An antibody Fv against a PemK/MazF family toxin

The starting design is an antibody Fv that sits across the exposed strands and neighboring loops of a type II toxin-antitoxin PemK/MazF family toxin from Sphingomonadales. All structures and binding effects described here come from computation, not measurement.

Target: MTVFEPGAIVHAPFPHVERAVIVRRPALILATFDTQDTGIGPLAWALMITNAARPAWRGDVLIPDAESIGLLIPSKVRTAKVTTIATGDAIRIGRLDGRVWTEVRSIVLDALDIC

Starting design: VH: EVQLQESGPSLVKPSQTLSLTCSVTGDSISDNAWSWIRKFPGNKLEYMGYIDGDGQTGYHPSLKSRISITRDTSKNQYYLQLNSVTTEDTATYYCARGHLLYWGQGTSVTVSS VL: DIVLTQSPATLSVTPGDSVSLSCRASQSLDDSLHWYQQKSHESPRLLIKYASILSSGIPSRFSGSGSGTDFTLSINSVETEDFGMYFCQQMQGRLPTFGGGTKLEIK

Modelled complex:
């Protein structure tokens, strides 16, 4: 049973909102939930990590030095794209820097109207 | 700078266990996924398996019954064990970080009587 | 299992020629396909990420295209340093796997 801390970077199946497909991509773990007695295993909320060169959306957060933390391309967190993943489908590949994680968390909390 | 270096025997007898070490400098192995890949004499590459930052492993299905990947975070090393080798396991073995951006230099292993 | 089929197995060319190498996947990868070069006595080097993104430090004569199941690596005006093995690699499965490779050799 695999549980990831908030701020973990994983490679996992992530739906593509615009193309109605699922691809394995880097994603940022927001939270993990125990799903005991379901047979599914733990679930996680994950944010999309995408190419930094894609047109900017409000709430995109750049990841400095993406290759140093195991990402293949210059990358950003797209806080508007969230999904549920099964943690058994995820492989831990890194961890977001604390400063960047704090910025992401602040944006998520603001979107939920939580100060 | 991240550097990976393979070490271990260059010759192993059939039916024995092949044991290799990857020594990592410039990064902590507890924060990433780490892989073993081999290249056969015919220039074919095989992804053997990984160990991730939480110690979870995944193995190539054809190797699953005889492969083990482990790590020692205090030494910043991870290891390959391949049991019951045959001459078909003769290859150059590589360690690599993440989704194969950084590679070691490779170590040649011959399985022969 | 995702099978990657590379063709041709061997490509013999003269420096200055332009070439294309093919990789076909048994199921859709979207753009989750990468290209590696391996020269004799060297470790593999990542050339192209996510089908079309040139890796840092790779000459612009290399390019990649395709999505889904059909992918192409192109080399415009081959140089003598380009001879060696070329592998495609998928990351759509839980384990990355490689194609069988294309050998680029001097004619």

Numbering is sequential along each chain. The heavy chain covers target Ile91 to Arg95, while the light chain meets target Ile22 to Arg25, Leu72 and Ile73. Binder aspartates pair with target Arg19, Arg25, Arg92 and Arg95. Each trial mutates the working design, the best so far, and is compared with it.

The first trial changes heavy-chain Tyr102, which grazes target Glu67, to Leu, and light-chain Ser32, which grazes target Arg24, to His. The predicted verdict is essentially no change, and neither mutation is kept. The histidine packs on target Val23 and hydrogen-bonds to the Arg24 backbone, but bonds to the target's Ile22 and Gly88 backbones disappear, perhaps canceling the gain.

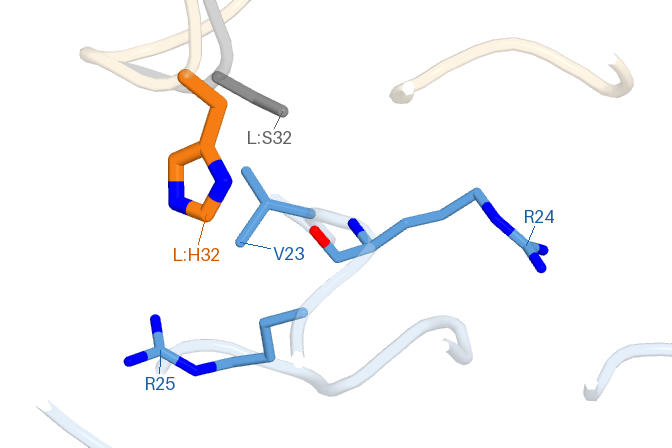
Light-chain Ser32 to His beside target Val23, Arg24 and Arg25, with the old side chain gray, the new one orange and target residues blue. The close-ups each come from a single predicted structure, whose polar contacts are dashed; a bond that most other predictions lack is treated as absent in the text.

Trial 2 combines heavy-chain Tyr50 to Asp with heavy-chain Asp52 to Gly. The tyrosine rests on target Ile91, and the aspartate hydrogen-bonds to the target's Arg92 backbone. With both mutations in place, predicted binding is far weaker, and they are dropped. No reliable pose emerges, plausibly because two neighboring supports vanish together.

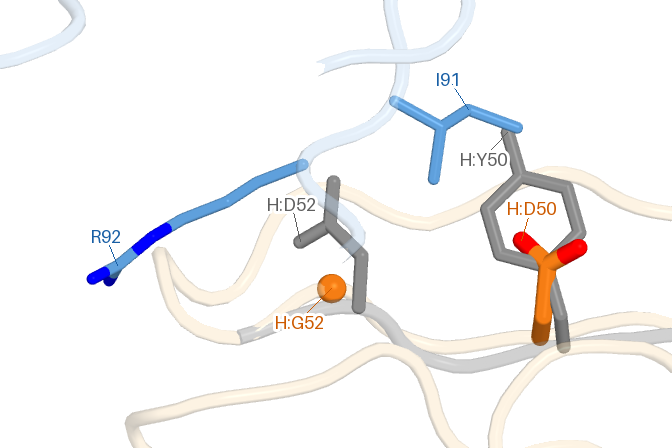
Heavy-chain Tyr50 to Asp and Asp52 to Gly near target Ile91 and Arg92.

Trial 3 changes light-chain Met91 to Thr and Gly93 to Ser. Both original residues brush target Arg24, and the methionine also brushes His11. Given this pair, the antibody is predicted to bind better, and it becomes the working design. The new residues remain marginal contacts, while heavy-chain Asp52 gains packing on target Ile91. The benefit may be indirect, through the shape of the light-chain loop.

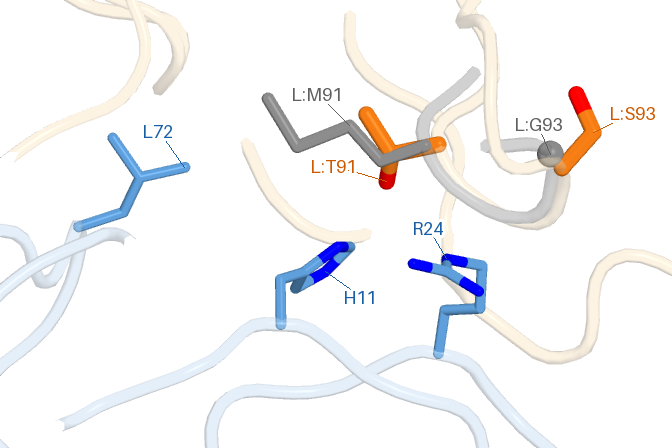
Light-chain Met91 to Thr and Gly93 to Ser near target His11, Arg24 and Leu72.

In trial 4, heavy-chain Tyr50, lying on target Ile91, becomes Arg, and light-chain Thr91, skimming target His11 and Arg24, becomes His. The pair disfavors modelled binding and is set aside. The arginine still packs on Ile91 and the histidine reaches His11, but heavy-chain Asp52 loses its bond to the target's Arg92 backbone, which may outweigh the added packing.

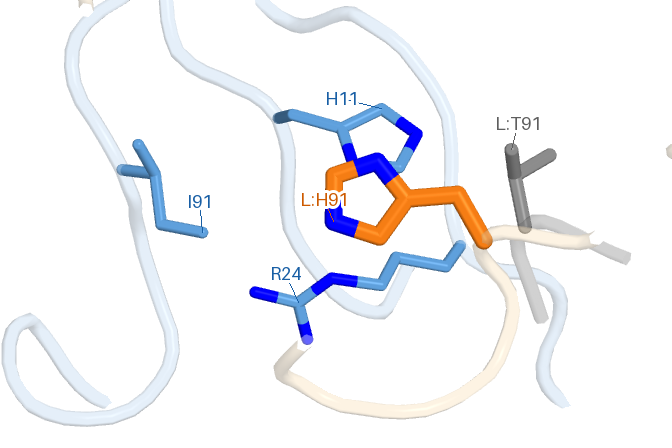
Light-chain Thr91 to His near target His11, Arg24 and Ile91.

Trial 5 changes heavy-chain Asp52, which holds that backbone, to Tyr, and light-chain Tyr50, which packs on target Arg25, Leu72 and Ile73, to Asn. This pushes predicted binding sharply downward, and both are discarded. The complex has no dependable pose. Crowding at the first site or lost packing at the second could be responsible.

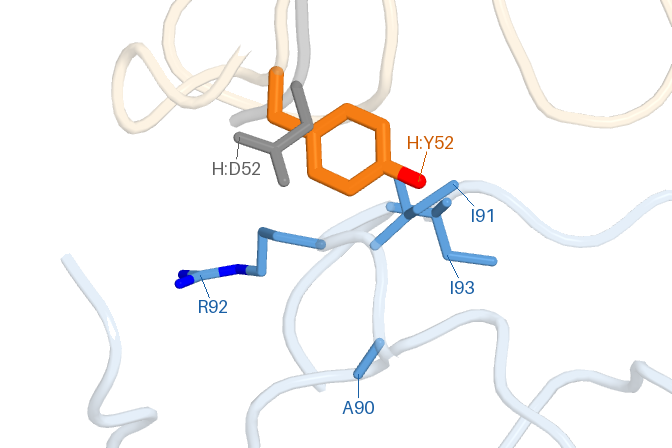
Heavy-chain Asp52 to Tyr, overlaid on the earlier pose, beside target Ala90 to Ile93.

Trial 6 changes light-chain Gln92, which hydrogen-bonds to the backbone of target Ile22 and Arg24, to Leu. For this variant, computed affinity declines steeply, so the glutamine stays. Leucine packs on target Val23 but has no polar side-chain atoms, probably leaving the exposed strand edge without a partner.

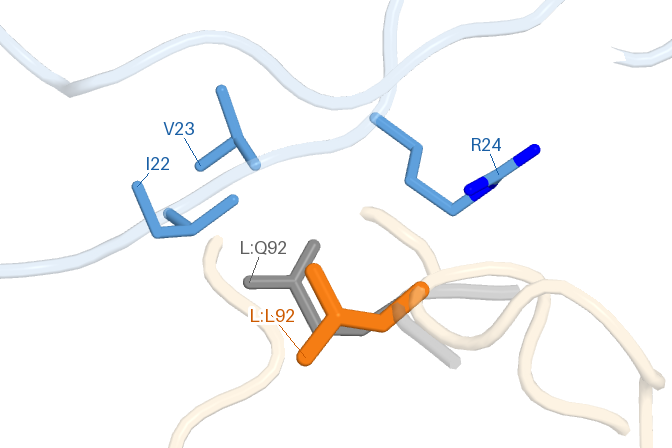
Light-chain Gln92 to Leu beside target Ile22, Val23 and Arg24.

Trial 7 pairs heavy-chain Ala33 to Glu with light-chain Asp31 to Tyr. The alanine lies lightly against target Ile91 to Ile93, and the aspartate forms a salt bridge with target Arg25. The predicted verdict is severe impairment, and the pair is rejected. With no credible pose, the cost of the lost bridge cannot be separated from that of the larger heavy-chain residue.

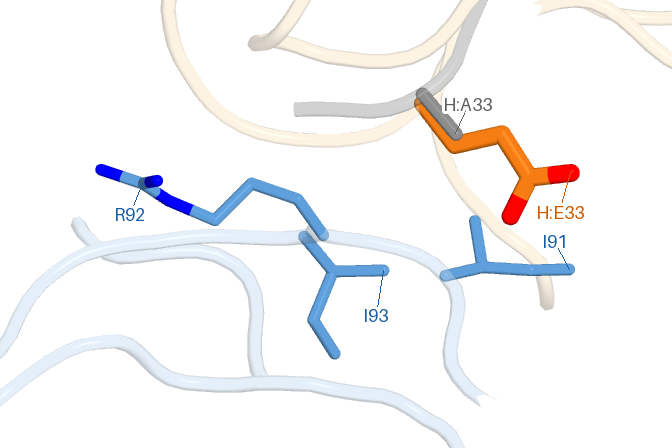
Heavy-chain Ala33 to Glu, overlaid on the earlier pose, near target Ile91, Arg92 and Ile93.

Trial 8 changes the same heavy-chain Ala33 to Ser, and light-chain Gln92, partner of the target's Ile22 and Arg24 backbone, to Lys. With these in place, modelled binding is much weaker, and neither is retained. The pose is uncertain. Lysine cannot both donate and accept hydrogen bonds as glutamine does, though the serine may also contribute.

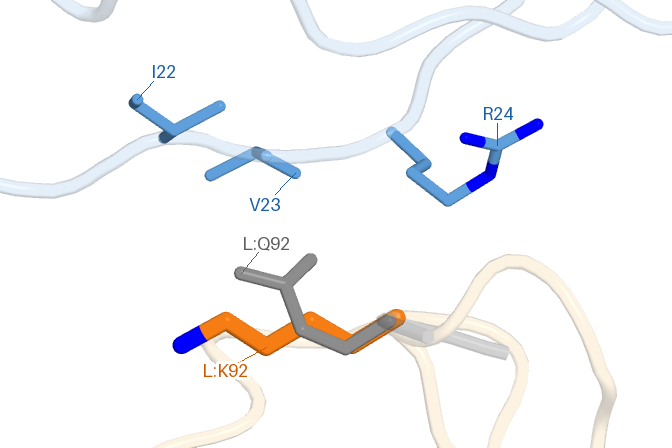
Light-chain Gln92 to Lys near target Ile22, Val23 and Arg24.

Trial 9 changes light-chain Arg94 to Asp. The arginine bonds to the target's Gly88 backbone and packs on Ile91, close to the like charge of target Arg24. Given this mutation, the antibody is expected to bind far worse, so it is not adopted. Aspartate forms a salt bridge with Arg24, but the Gly88 and Ile91 contacts go, as does the hold of heavy-chain Asp52 on the target. Reach and hydrogen-bond donation apparently matter more here than charge pairing.

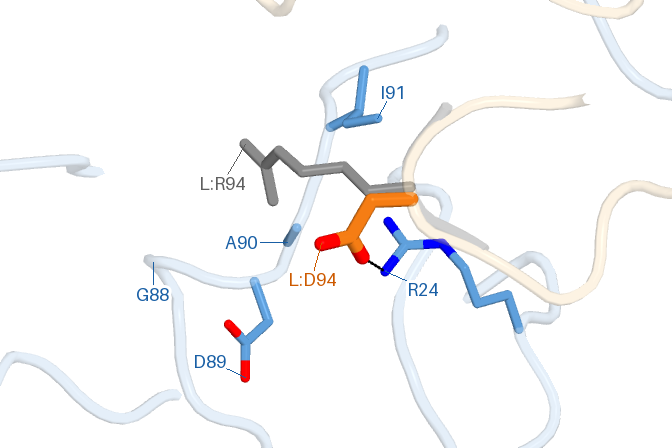
Light-chain Arg94 to Asp near target Arg24 and Gly88 to Ile91.

Trial 10 changes only heavy-chain Ala33, next to target Ile91 to Ile93, to Glu. The mutation strongly disfavors predicted binding and is dropped. No trustworthy pose results, suggesting too little room for a long, charged side chain. This mutation alone could account for trial 7.

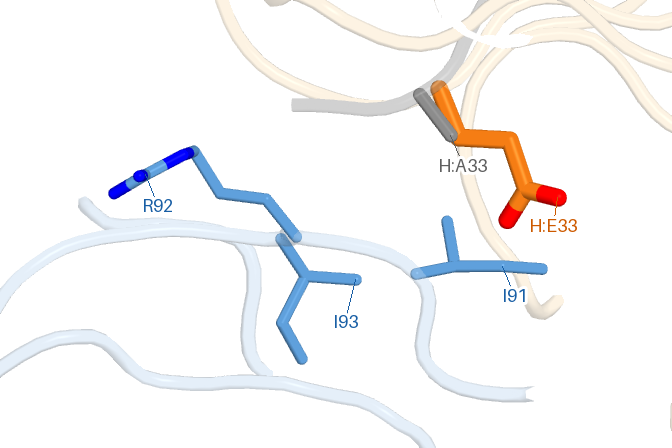
Heavy-chain Ala33 to Glu beside target Ile91, Arg92 and Ile93.

Trial 11 changes light-chain Arg94, still touching target Gly88 and Ile91, to Lys. This pushes computed binding upward, and the variant becomes the working design. Lysine preserves both contacts and packs on target Arg24, while heavy-chain Asp31 gains a salt bridge with target Arg92. Its slimmer tip probably fits more easily beside Arg24 while still donating the hydrogen bond.

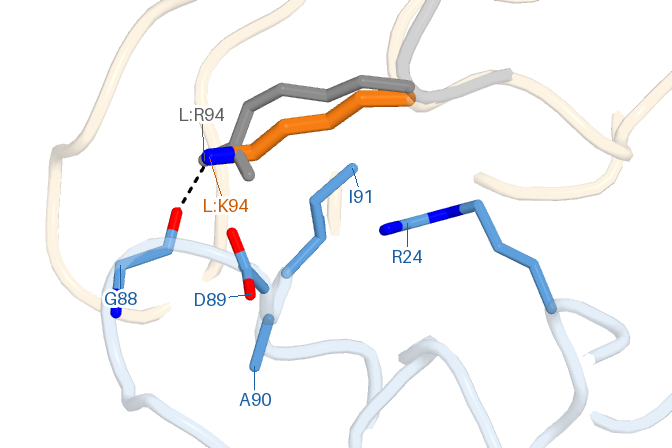
Light-chain Arg94 to Lys near target Arg24 and Gly88 to Ile91.

Trial 12 changes heavy-chain Tyr50, on target Ile91, to Trp, and heavy-chain Gln56, hydrogen-bonded to target Thr2, to Thr. Predicted affinity declines, and both are left behind. Tryptophan keeps the packing, but the shorter threonine loses Thr2. Heavy-chain bonds to the target's Arg92 and Ile93 backbone also disappear, suggesting a shifted fit.

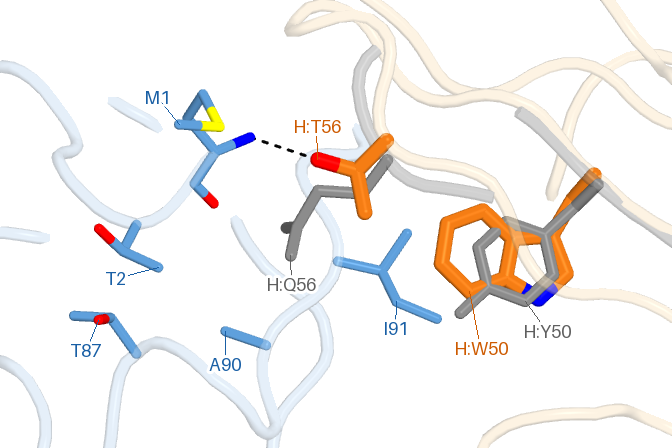
Heavy-chain Tyr50 to Trp and Gln56 to Thr near target Thr2, Thr87 and Ile91.

Trial 13 combines heavy-chain Tyr102 to His with light-chain Tyr50 to Arg. The first tyrosine has no lasting target contact, while the second covers target Arg25, Leu72 and Ile73. The modelled verdict is impairment, and the working design stands. The histidine makes no stable contact either. The arginine gives up Leu72 and Ile73 and brings positive charge against Arg25, the likelier cause.

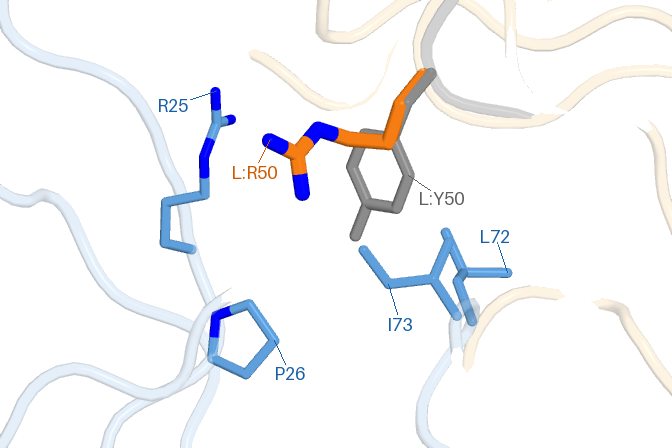
Light-chain Tyr50 to Arg near target Arg25, Pro26, Leu72 and Ile73.

Trial 14 changes light-chain Thr91, grazing target His11 and Arg24, to Tyr, and light-chain Gln92, bonded to the target's Ile22 and Arg24 backbone, to Ile. With both in place, predicted binding is weaker, and they are not kept. They pack on target His11 and Val23 respectively, but packing again seems a poor substitute for the glutamine's hydrogen bonds.

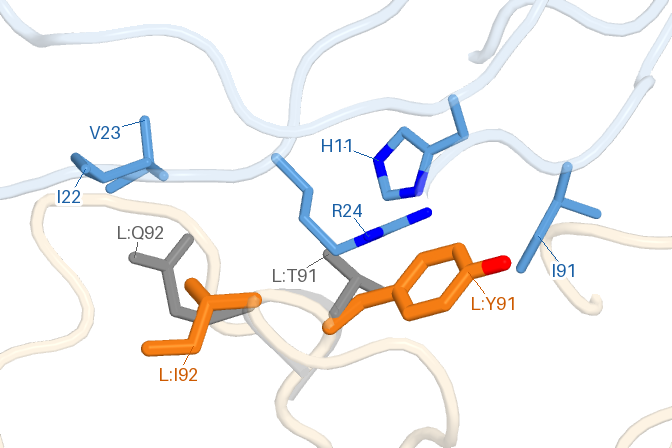
Light-chain Thr91 to Tyr and Gln92 to Ile near target His11, Ile22 to Arg24, and Ile91.

Trial 15 changes heavy-chain Asp54 to Ser and His99 to Leu. The aspartate touches target Phe4 and forms a salt bridge with Arg92, and the histidine packs on target His11 and Leu72. The antibody is now expected to bind better, and both mutations enter the working design. Serine only skims the target, while leucine retains the histidine's contacts and adds target Ile93. A better hydrophobic fit is plausible, although neither mutation is tested alone.

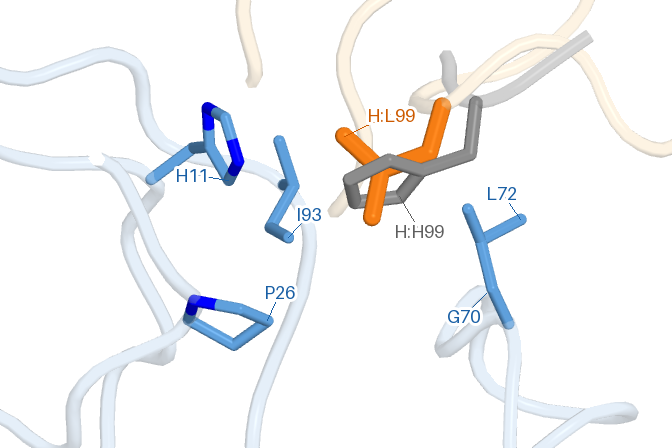
Heavy-chain His99 to Leu near target His11, Leu72 and Ile93.

Trial 16 changes heavy-chain Asp31, salt-bridged to target Arg92 and Arg95, to Asn, and light-chain Lys49, salt-bridged to target Glu67, to Ile. The pair has a roughly neutral influence on computed binding and is not carried forward. The bridges go, but asparagine makes backbone bonds with target Arg92 and Gly94, and isoleucine keeps the packing on target Leu72 and Ile73. The bridges may add little once the cost of shedding water is paid.

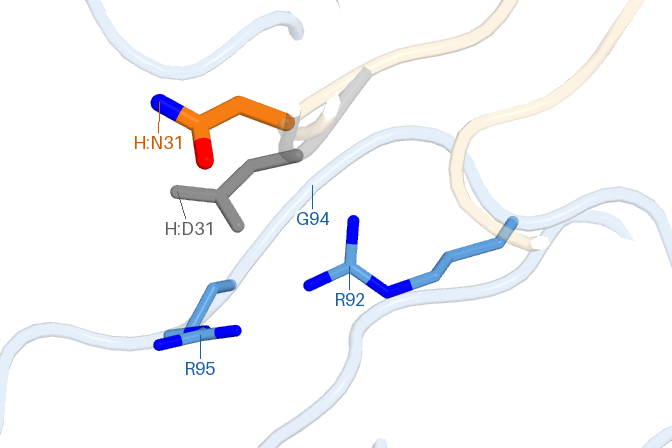
Heavy-chain Asp31 to Asn near target Arg92, Gly94 and Arg95.

Trial 17 changes only light-chain Tyr50, spanning target Arg25, Leu72 and Ile73, to Arg. This pushes predicted binding downward, so the tyrosine remains. Arginine touches Ile73 but loses Leu72 and again confronts Arg25. Repulsion and poorer packing probably explain the loss, consistent with trial 13.

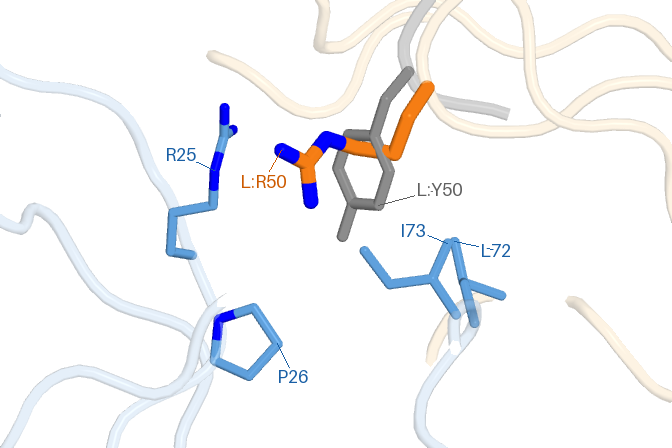
Light-chain Tyr50 to Arg beside target Arg25, Pro26, Leu72 and Ile73.

The best design is that of trial 15, carrying heavy-chain Asp54 to Ser and His99 to Leu, and light-chain Met91 to Thr, Gly93 to Ser and Arg94 to Lys. It has a confidently modelled interface and is predicted to bind far better than the start.

Final design: VH: EVQLQESGPSLVKPSQTLSLTCSVTGDSISDNAWSWIRKFPGNKLEYMGYIDGSGQTGYHPSLKSRISITRDTSKNQYYLQLNSVTTEDTATYYCARGLLLYWGQGTSVTVSS VL: DIVLTQSPATLSVTPGDSVSLSCRASQSLDDSLHWYQQKSHESPRLLIKYASILSSGIPSRFSGSGSGTDFTLSINSVETEDFGMYFCQQTQSKLPTFGGGTKLEIK

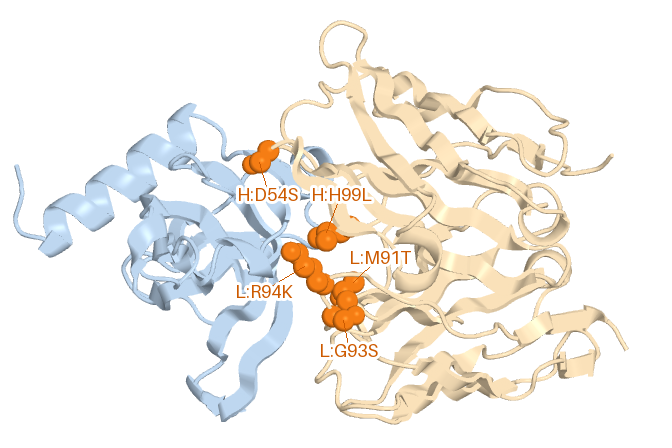
The final complex, with the target pale blue, the binder pale orange and side chains that differ from the start as orange spheres.

Against this target, the predictions favor hydrogen bonding to exposed backbone: light-chain Gln92 for target Ile22 and Arg24, light-chain Lys94 for target Gly88 and, on less direct evidence, heavy-chain Asp52 for target Arg92. They favor a small residue at heavy-chain 33 and aromatic packing by light-chain Tyr50 on target Arg25, Leu72 and Ile73. Heavy-chain Tyr50 on target Ile91 and Leu99 on target Leu72 and Ile93 also appear suitable, though these positions change only in paired mutations.

The predictions disfavor glutamate at heavy-chain 33, arginine at light-chain 50, aspartate at light-chain 94 and hydrophobic replacements for light-chain Gln92. Despite the target's many arginines, a salt bridge seems not to be worth the loss of a backbone bond and close packing.